# Side-chain edits in a minibinder against a Bacillota ABC transporter ATP-binding protein

The binder covers a surface of helices and loops on an ABC transporter ATP-binding protein from Bacillota, where leucines and aromatic rings lie among charged side chains. It has 65 residues and presents two helices to this surface. All structures and changes in binding described here come from computation, not experiment.

Target sequence: MIELKNVGKKLAEEWVLKNVTLDIEEGGIYGFVGQNGSGKTMLFRAILGLIQLTEGECYIDGHKVDFDHLPKDVGLLLEAPASLPYLSGEQNLKLLSYLKSEITDKEISDMMNKVGLAKAKNKAYGKYSLGMKQRLGLASAFLHAPRLIILDEPTNALDSQGIEILVQLLKIYASKERIILIASHDERFLSQVTNRLFYMSKGQLTKTL

Starting binder sequence: MKFKDKEEFRRILRKYNDEALKYSKKFLDAVENGDSYEKRKDLKDKKEKAQENAAEAFNEYEKQK

This is the structural model for those sequences.
Amino acid sequence: MIELKNVGKKLAEEWVLKNVTLDIEEGGIYGFVGQNGSGKTMLFRAILGLIQLTEGECYIDGHKVDFDHLPKDVGLLLEAPASLPYLSGEQNLKLLSYLKSEITDKEISDMMNKVGLAKAKNKAYGKYSLGMKQRLGLASAFLHAPRLIILDEPTNALDSQGIEILVQLLKIYASKERIILIASHDERFLSQVTNRLFYMSKGQLTKTL
Amino acid sequence: MKFKDKEEFRRILRKYNDEALKYSKKFLDAVENGDSYEKRKDLKDKKEKAQENAAEAFNEYEKQK
């Protein structure tokens, strides 16, 4: 489970995260609503150990998270581009399977189909449109059915078909044993796909529903 | 480059992936700290070189299979 204990991050003289305390014990889809600059991306980086906290601590399954102890069994759509531009979409998913745990060629092909990239599976990632890159990022995040999935602004660059794909992935992978975190400025979208909402403003959680 | 087995390949691939992650983090820190364009470019170039090495290792392993 995820525990944040008085998490803070200061950049120059500005707190970009301030007094963030949060416990997520159950599987489900958790939404983080806020405008750009509210701290959503920085919060996800904190959970993943990708920033050095100014104060507080973060734990995943009782293990403290930091750069030397990055969380395992995680799928991410957080940093773009995450895939190698010289490899095709399918090759990027195969590379990920070598890095994490083996996934069959059929499972990779099925995921390419699920994200609507079957006809482009051999096209180099560097030649993907922004929407195609986002779809491959979704594929990468879900491929291993990881226990923790983190999606930062996953609707960006997606047309209506891409959003439908995202919704279907969320439905397929929702379970009591999996935590899915989604950050978006689009509260209407989040309220339709999440079990719980957290509101962020000026680096703080302001309310939950 | 030829690999003895899958485990050697995975170790080398993970090495390059870890290098890319290291320089990606240093790049983000450099942006955060307001470091010079030249320093940020150097870190970006090192990240990209590690990514190129990973792609090359992947392609070489796939060829030998």

Each design is made from, and compared with, the best one so far, called the working design. All edits are to the binder.

Design 1. Introduced into the starting binder, p.Phe9Ile is a predicted setback for binding. In helix 1, binder Phe9 packs against target Tyr98, which the shorter, branched isoleucine only grazes, suggesting that reach matters here. Binder Lys6 gains contact with that ring, but binder Lys65 loses its hydrogen bond to it, and binder Leu13 leaves target Leu99.

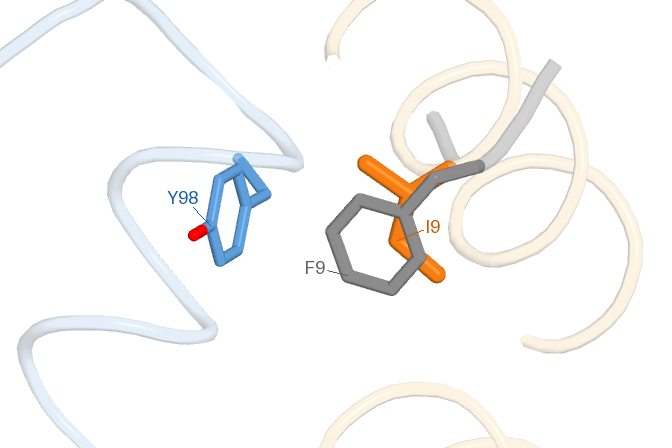
The p.Phe9Ile edit beside target Tyr98, with the old side chain in gray, the new one in orange and target residues in blue. Each close-up shows one of several predicted models, with close polar atoms joined by dashes; the text counts only contacts that most of the models share.

Design 2. The edit p.Ala55Leu leaves the modelled hold on the target looser. In helix 2, alanine rests on target Leu87, while leucine also reaches target Leu84 and Tyr86. The added contacts do not explain the loss, though the space may suit a small residue.

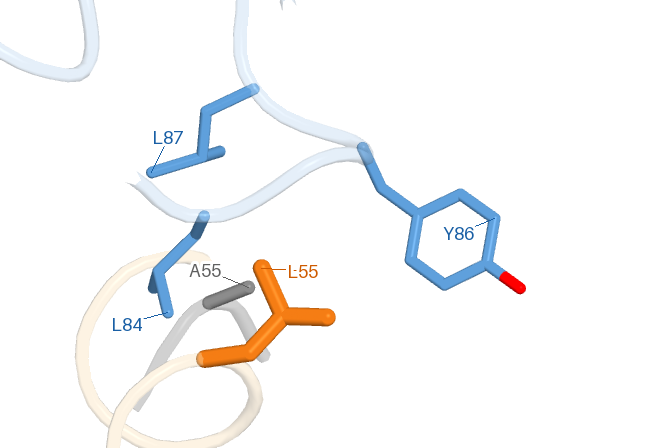
The p.Ala55Leu edit with target Leu84, Tyr86 and Leu87.

Design 3. Consider p.Arg14Lys, which tends to leave predicted binding alone. Lysine gives up the hydrogen bond from binder Arg14 to the backbone of target Leu99, and binder Arg10 loses its own to the backbone of target Tyr98. These helix 1 bonds appear dispensable here, although the working design keeps arginine.

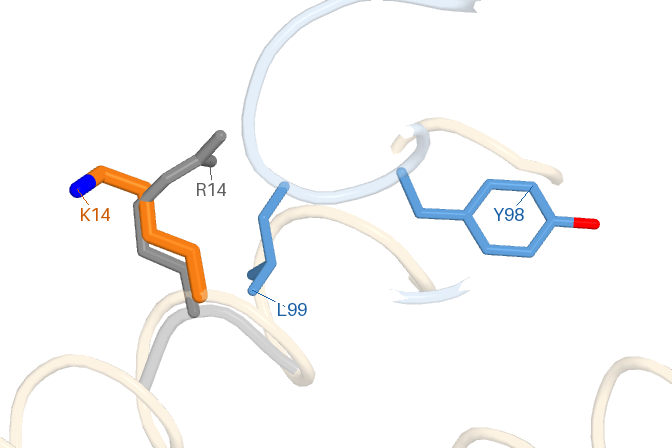
The p.Arg14Lys edit with target Tyr98 and Leu99.

Design 4. Given p.Ser24Asp + p.Glu52Val + p.Phe58Leu, the binder is expected to bind worse. In helix 2, binder Phe58 lies against target Leu87, Gln91, Lys94, Leu95 and Tyr98; leucine no longer reaches Lys94 or Leu95. Binder Val52 packs on target Tyr86, which glutamate only brushes, and position 24 makes no lasting contact either way. New polar links to target Gln91 and Lys94 do not rescue the design. Loss of the broad ring is a plausible cause, but is not isolated.

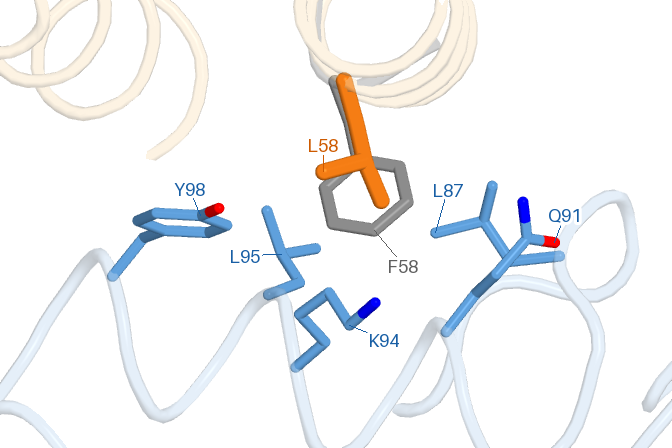
The p.Phe58Leu edit with target Leu87, Gln91, Lys94, Leu95 and Tyr98.

Design 5. With p.Leu13Thr + p.Arg14Lys + p.Phe58Tyr in place, predicted binding is far weaker. No reliable bound arrangement emerges, so new contacts cannot be described. Binder Leu13 and Phe58 both normally touch target Leu95, and adding hydroxyl groups to this nonpolar cluster may be costly. Since p.Arg14Lys alone is neutral, suspicion falls on the other two edits.

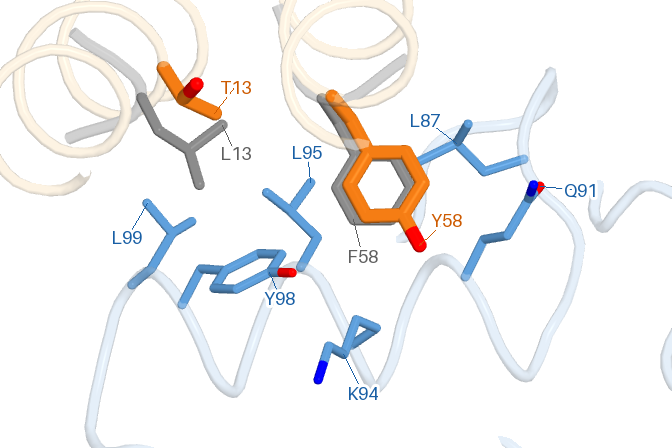
The p.Phe58Tyr and p.Leu13Thr edits with target Leu87, Gln91, Lys94, Leu95, Tyr98 and Leu99.

Design 6. Introduced into helix 2, p.Glu62Met is a large setback for computed binding. Binder Glu62 hydrogen-bonds to target Tyr98, whereas methionine hardly meets it. Binder Lys65 also loses its bond to that tyrosine, while binder Lys6 gains packing against it. The ring's hydroxyl probably needs a polar partner.

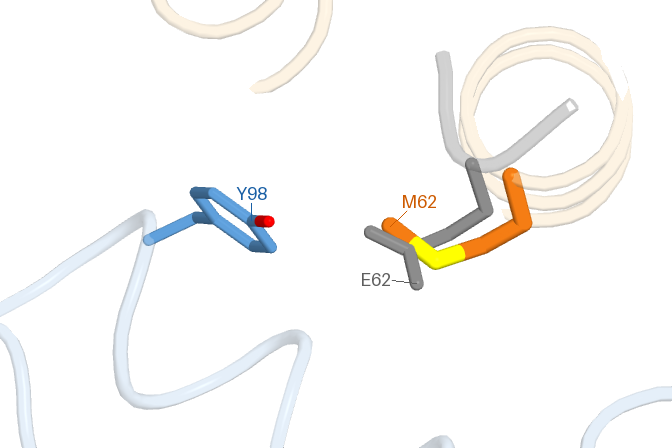
The p.Glu62Met edit beside target Tyr98.

Design 7. The edit p.Ala54Ser leaves the predicted hold about as it was. Both small side chains only skim target Leu84 from helix 2, so the added hydroxyl seems to have little to gain or disturb.

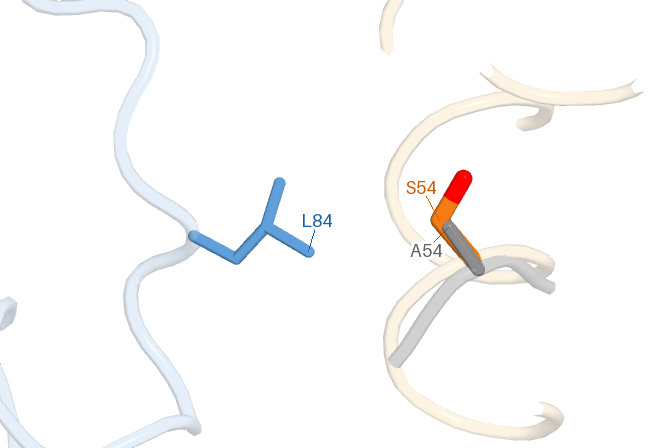
The p.Ala54Ser edit beside target Leu84.

Design 8. Consider p.Arg10Ser + p.Leu13Tyr + p.Arg14Met, which greatly worsens predicted binding. The binder has no dependable placement on the target. The edits remove the arginines that bond to the backbone of target Tyr98 and Leu99, and put a bulky ring where leucine fits against target Leu95 and Leu99. Design 3 tolerates losing those bonds, hinting at position 13, but the effects cannot be separated.

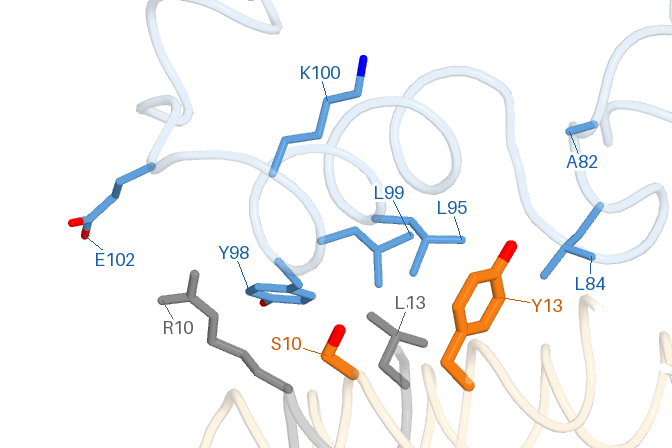
The p.Leu13Tyr and p.Arg10Ser edits with target Ala82, Leu84, Leu95, Tyr98, Leu99, Lys100 and Glu102.

Design 9. If the binder is given p.Glu32Asp, it is expected to bind better. Late in helix 1, aspartate keeps glutamate's contact with target Leu11 and adds a salt bridge to target Lys9. The shorter side chain presumably positions its charge better. This becomes the working design.

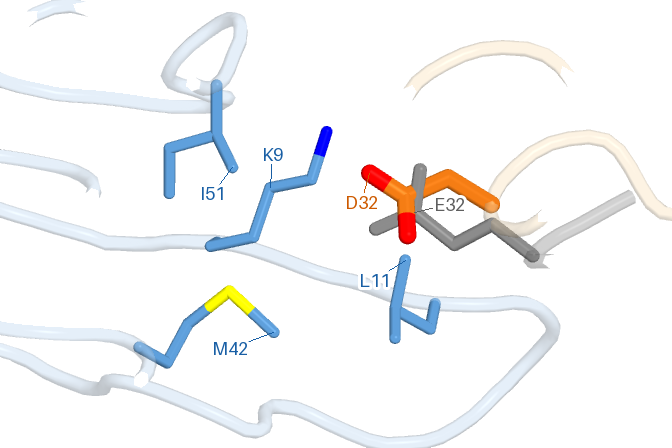
The p.Glu32Asp edit with target Lys9, Leu11, Met42 and Ile51.

Design 10. With p.Lys25Tyr in place, modelled binding is stronger. In the working design, binder Lys25 touches target Leu50 and Phe67 and bonds to the Phe67 backbone. Tyrosine keeps that packing, extends it to target Arg45, Leu78 and Ala80, and bonds to the Ala80 backbone instead. A ring with a polar tip seems well matched to this largely nonpolar site. Nearby, binder Leu21 settles on target Leu50, and binder Lys22 and Lys26 on target Phe67, although binder Leu13 loses contact with target Tyr98. The edit is carried forward.

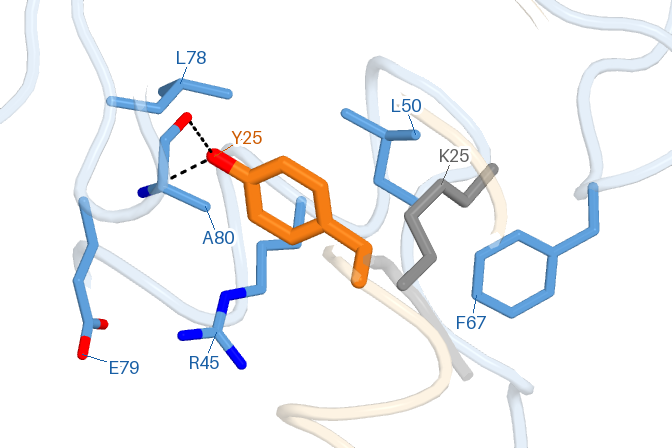
The p.Lys25Tyr edit, with the old binder laid onto the new pose, among target Arg45, Leu50, Phe67, Leu78, Glu79 and Ala80.

Design 11. Introduced together, p.Asn17Tyr + p.Asp29Asn + p.Tyr61Trp are a predicted improvement. Binder Asn17 touches only target Leu99, whereas tyrosine also covers the nonpolar target residues Ala82, Leu95 and Leu96. Position 29 trades a salt bridge with target Lys9 for hydrogen bonds to target Arg45 and the Leu50 backbone, plus packing on Ile51. Binder Trp61 lies on target Tyr98, as tyrosine does. Target Leu11 passes from binder Asp32 to Asn33, and binder Leu28 gains target Glu79 and Ala80. No edit can be credited alone, and all three join the working design.

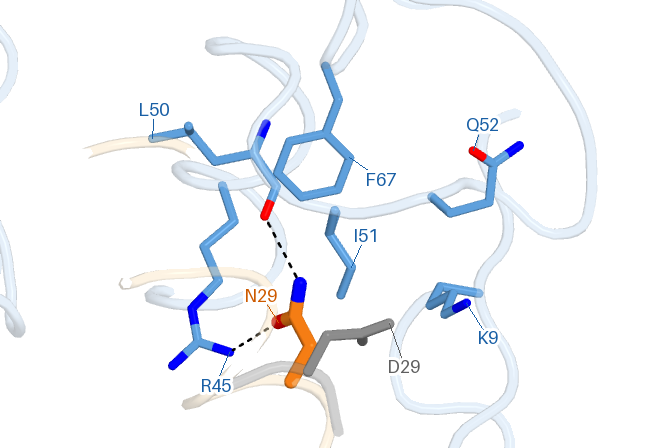
The p.Asp29Asn edit with target Lys9, Arg45, Leu50, Ile51, Gln52 and Phe67.

Design 12. The edit p.Asn29Lys leaves the computed hold looser. Lysine gives up asparagine's contacts with target Arg45, Leu50 and Ile51 and only grazes target Gln52. Binder Tyr25 also loses its bond to the backbone of target Ala80. A long, positive side chain probably fits poorly beside the target's arginine.

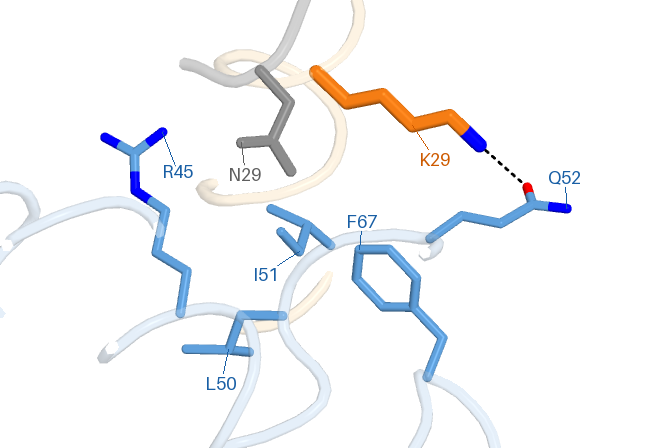
The p.Asn29Lys edit with target Arg45, Leu50, Ile51, Gln52 and Phe67.

Design 13. Consider the reversal p.Tyr25Lys, which sharply worsens predicted binding. Lysine returns to target Leu50 and Phe67, leaving Arg45, Leu78 and Ala80 of the target without the ring. Binder Tyr17, Leu21 and Lys22 lose packing too. Together with design 10, this suggests that Tyr25 helps seat much of helix 1.

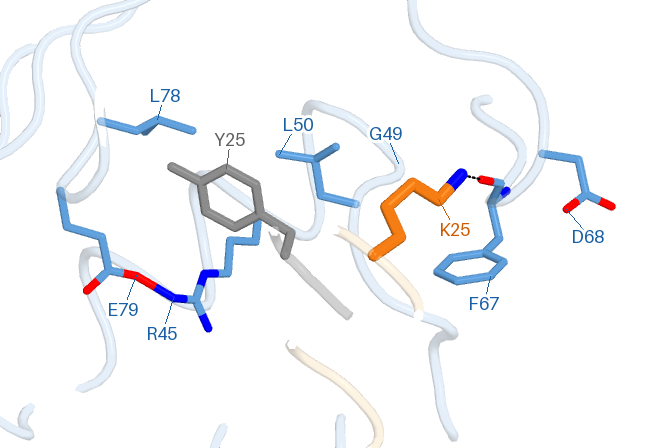
The p.Tyr25Lys edit with target Arg45, Gly49, Leu50, Phe67, Asp68, Leu78 and Glu79.

Design 14. If given p.Asn59His, the binder is predicted to bind much as before. In helix 2, asparagine brushes target Leu87 and Gln91, while histidine packs against Leu87. This extra contact apparently adds little, and the edit is not kept.

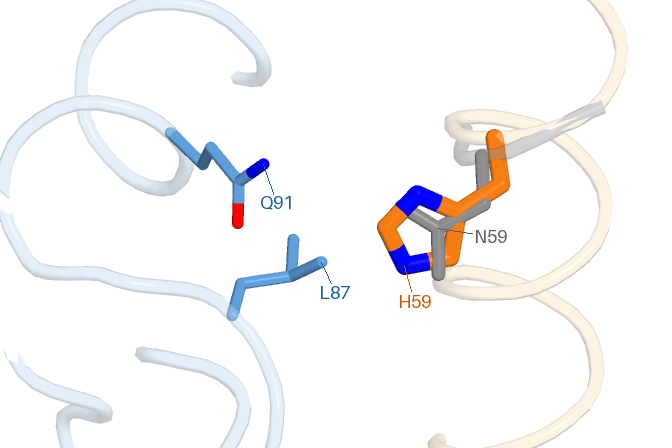
The p.Asn59His edit with target Leu87 and Gln91.

Design 15. With p.Phe9Met in place, modelled binding is about the same. Methionine preserves the packing on target Tyr98, which binder Arg10 and Leu13 now join. Read alongside the isoleucine of design 1, this suggests that nonpolar reach matters more than aromaticity. Phenylalanine stays.

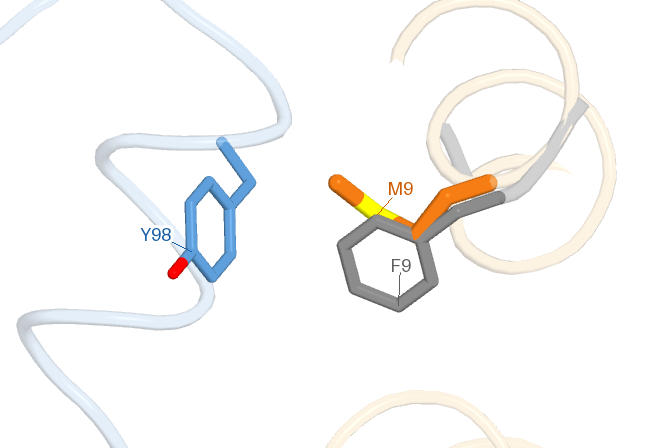
The p.Phe9Met edit beside target Tyr98.

Design 16. Introduced as a set, p.Lys22Gln + p.Lys26Tyr + p.Gln51Asn are a predicted setback. Binder Gln22 exchanges packing on target Phe67 for a bond to its backbone and contact with target Leu70. Binder position 26 still touches target Phe67, and position 51 in helix 2 still touches target Leu84. Binder Asp32 loses contact with target Met42. These modest shifts do not clearly explain the result.

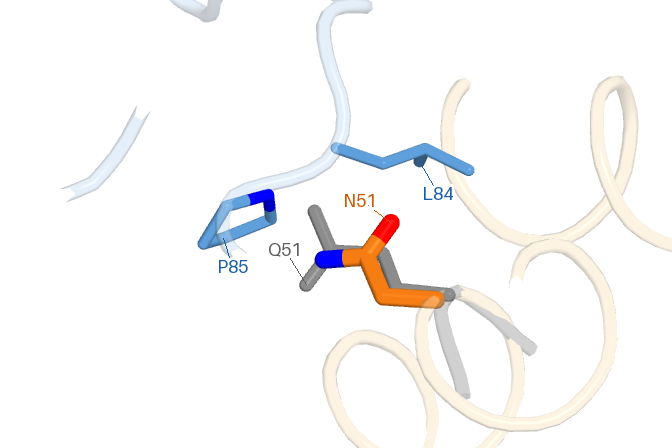
The p.Gln51Asn edit with target Leu84 and Pro85.

Design 17. The edit p.Lys22Arg leaves the expected hold essentially unchanged. Arginine retains lysine's packing on target Phe67, adds a bond to its backbone and reaches target Leu70. The new contacts bring no evident benefit, and lysine stays.

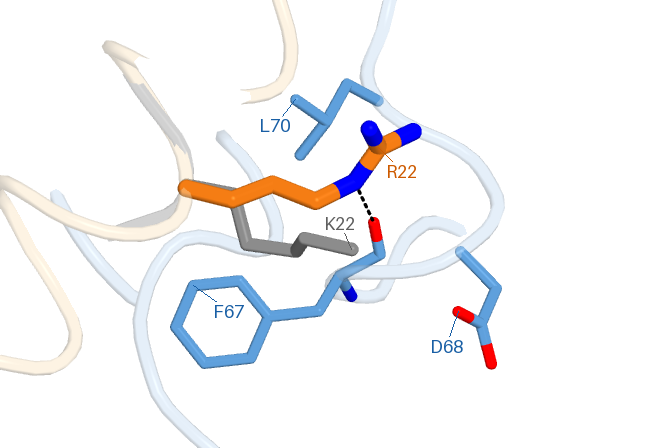
The p.Lys22Arg edit with target Phe67, Asp68 and Leu70.

The best binder overall is design 11, which carries p.Asn17Tyr + p.Lys25Tyr + p.Asp29Asn + p.Glu32Asp + p.Tyr61Trp. It is predicted to bind far better than the starting binder, with a confidently modelled interface.

Final binder sequence: MKFKDKEEFRRILRKYYDEALKYSYKFLNAVDNGDSYEKRKDLKDKKEKAQENAAEAFNEWEKQK

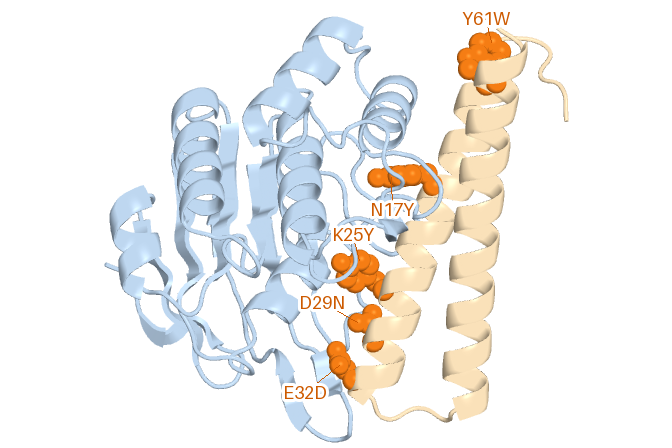
The whole final complex, with the target in pale blue, the binder in pale orange and side chains that differ from the start as orange spheres.

The predictions favor a binder that engages two patches. At target Arg45, Leu50, Phe67 and Ala80, the best-supported feature is tyrosine at binder position 25, offering both broad packing and a backbone hydrogen bond. Beside it, they favor a compact amide at 29 and a short acid at 32, which in the final model pairs with target Arg45.

Around target Leu95, Tyr98 and Leu99, they favor a far-reaching nonpolar side chain at binder position 9 and a hydrogen-bonding glutamate at 62. Leu13, Tyr17, Phe58 and Trp61 of the binder complete this patch, though their support comes only from combined edits. The predictions argue against lysine at 25 or 29, isoleucine at 9, leucine at 55 and methionine at 62, and suggest caution in altering 13 or 58. Extra contacts alone, as at 22 and 59, do not ensure stronger predicted binding.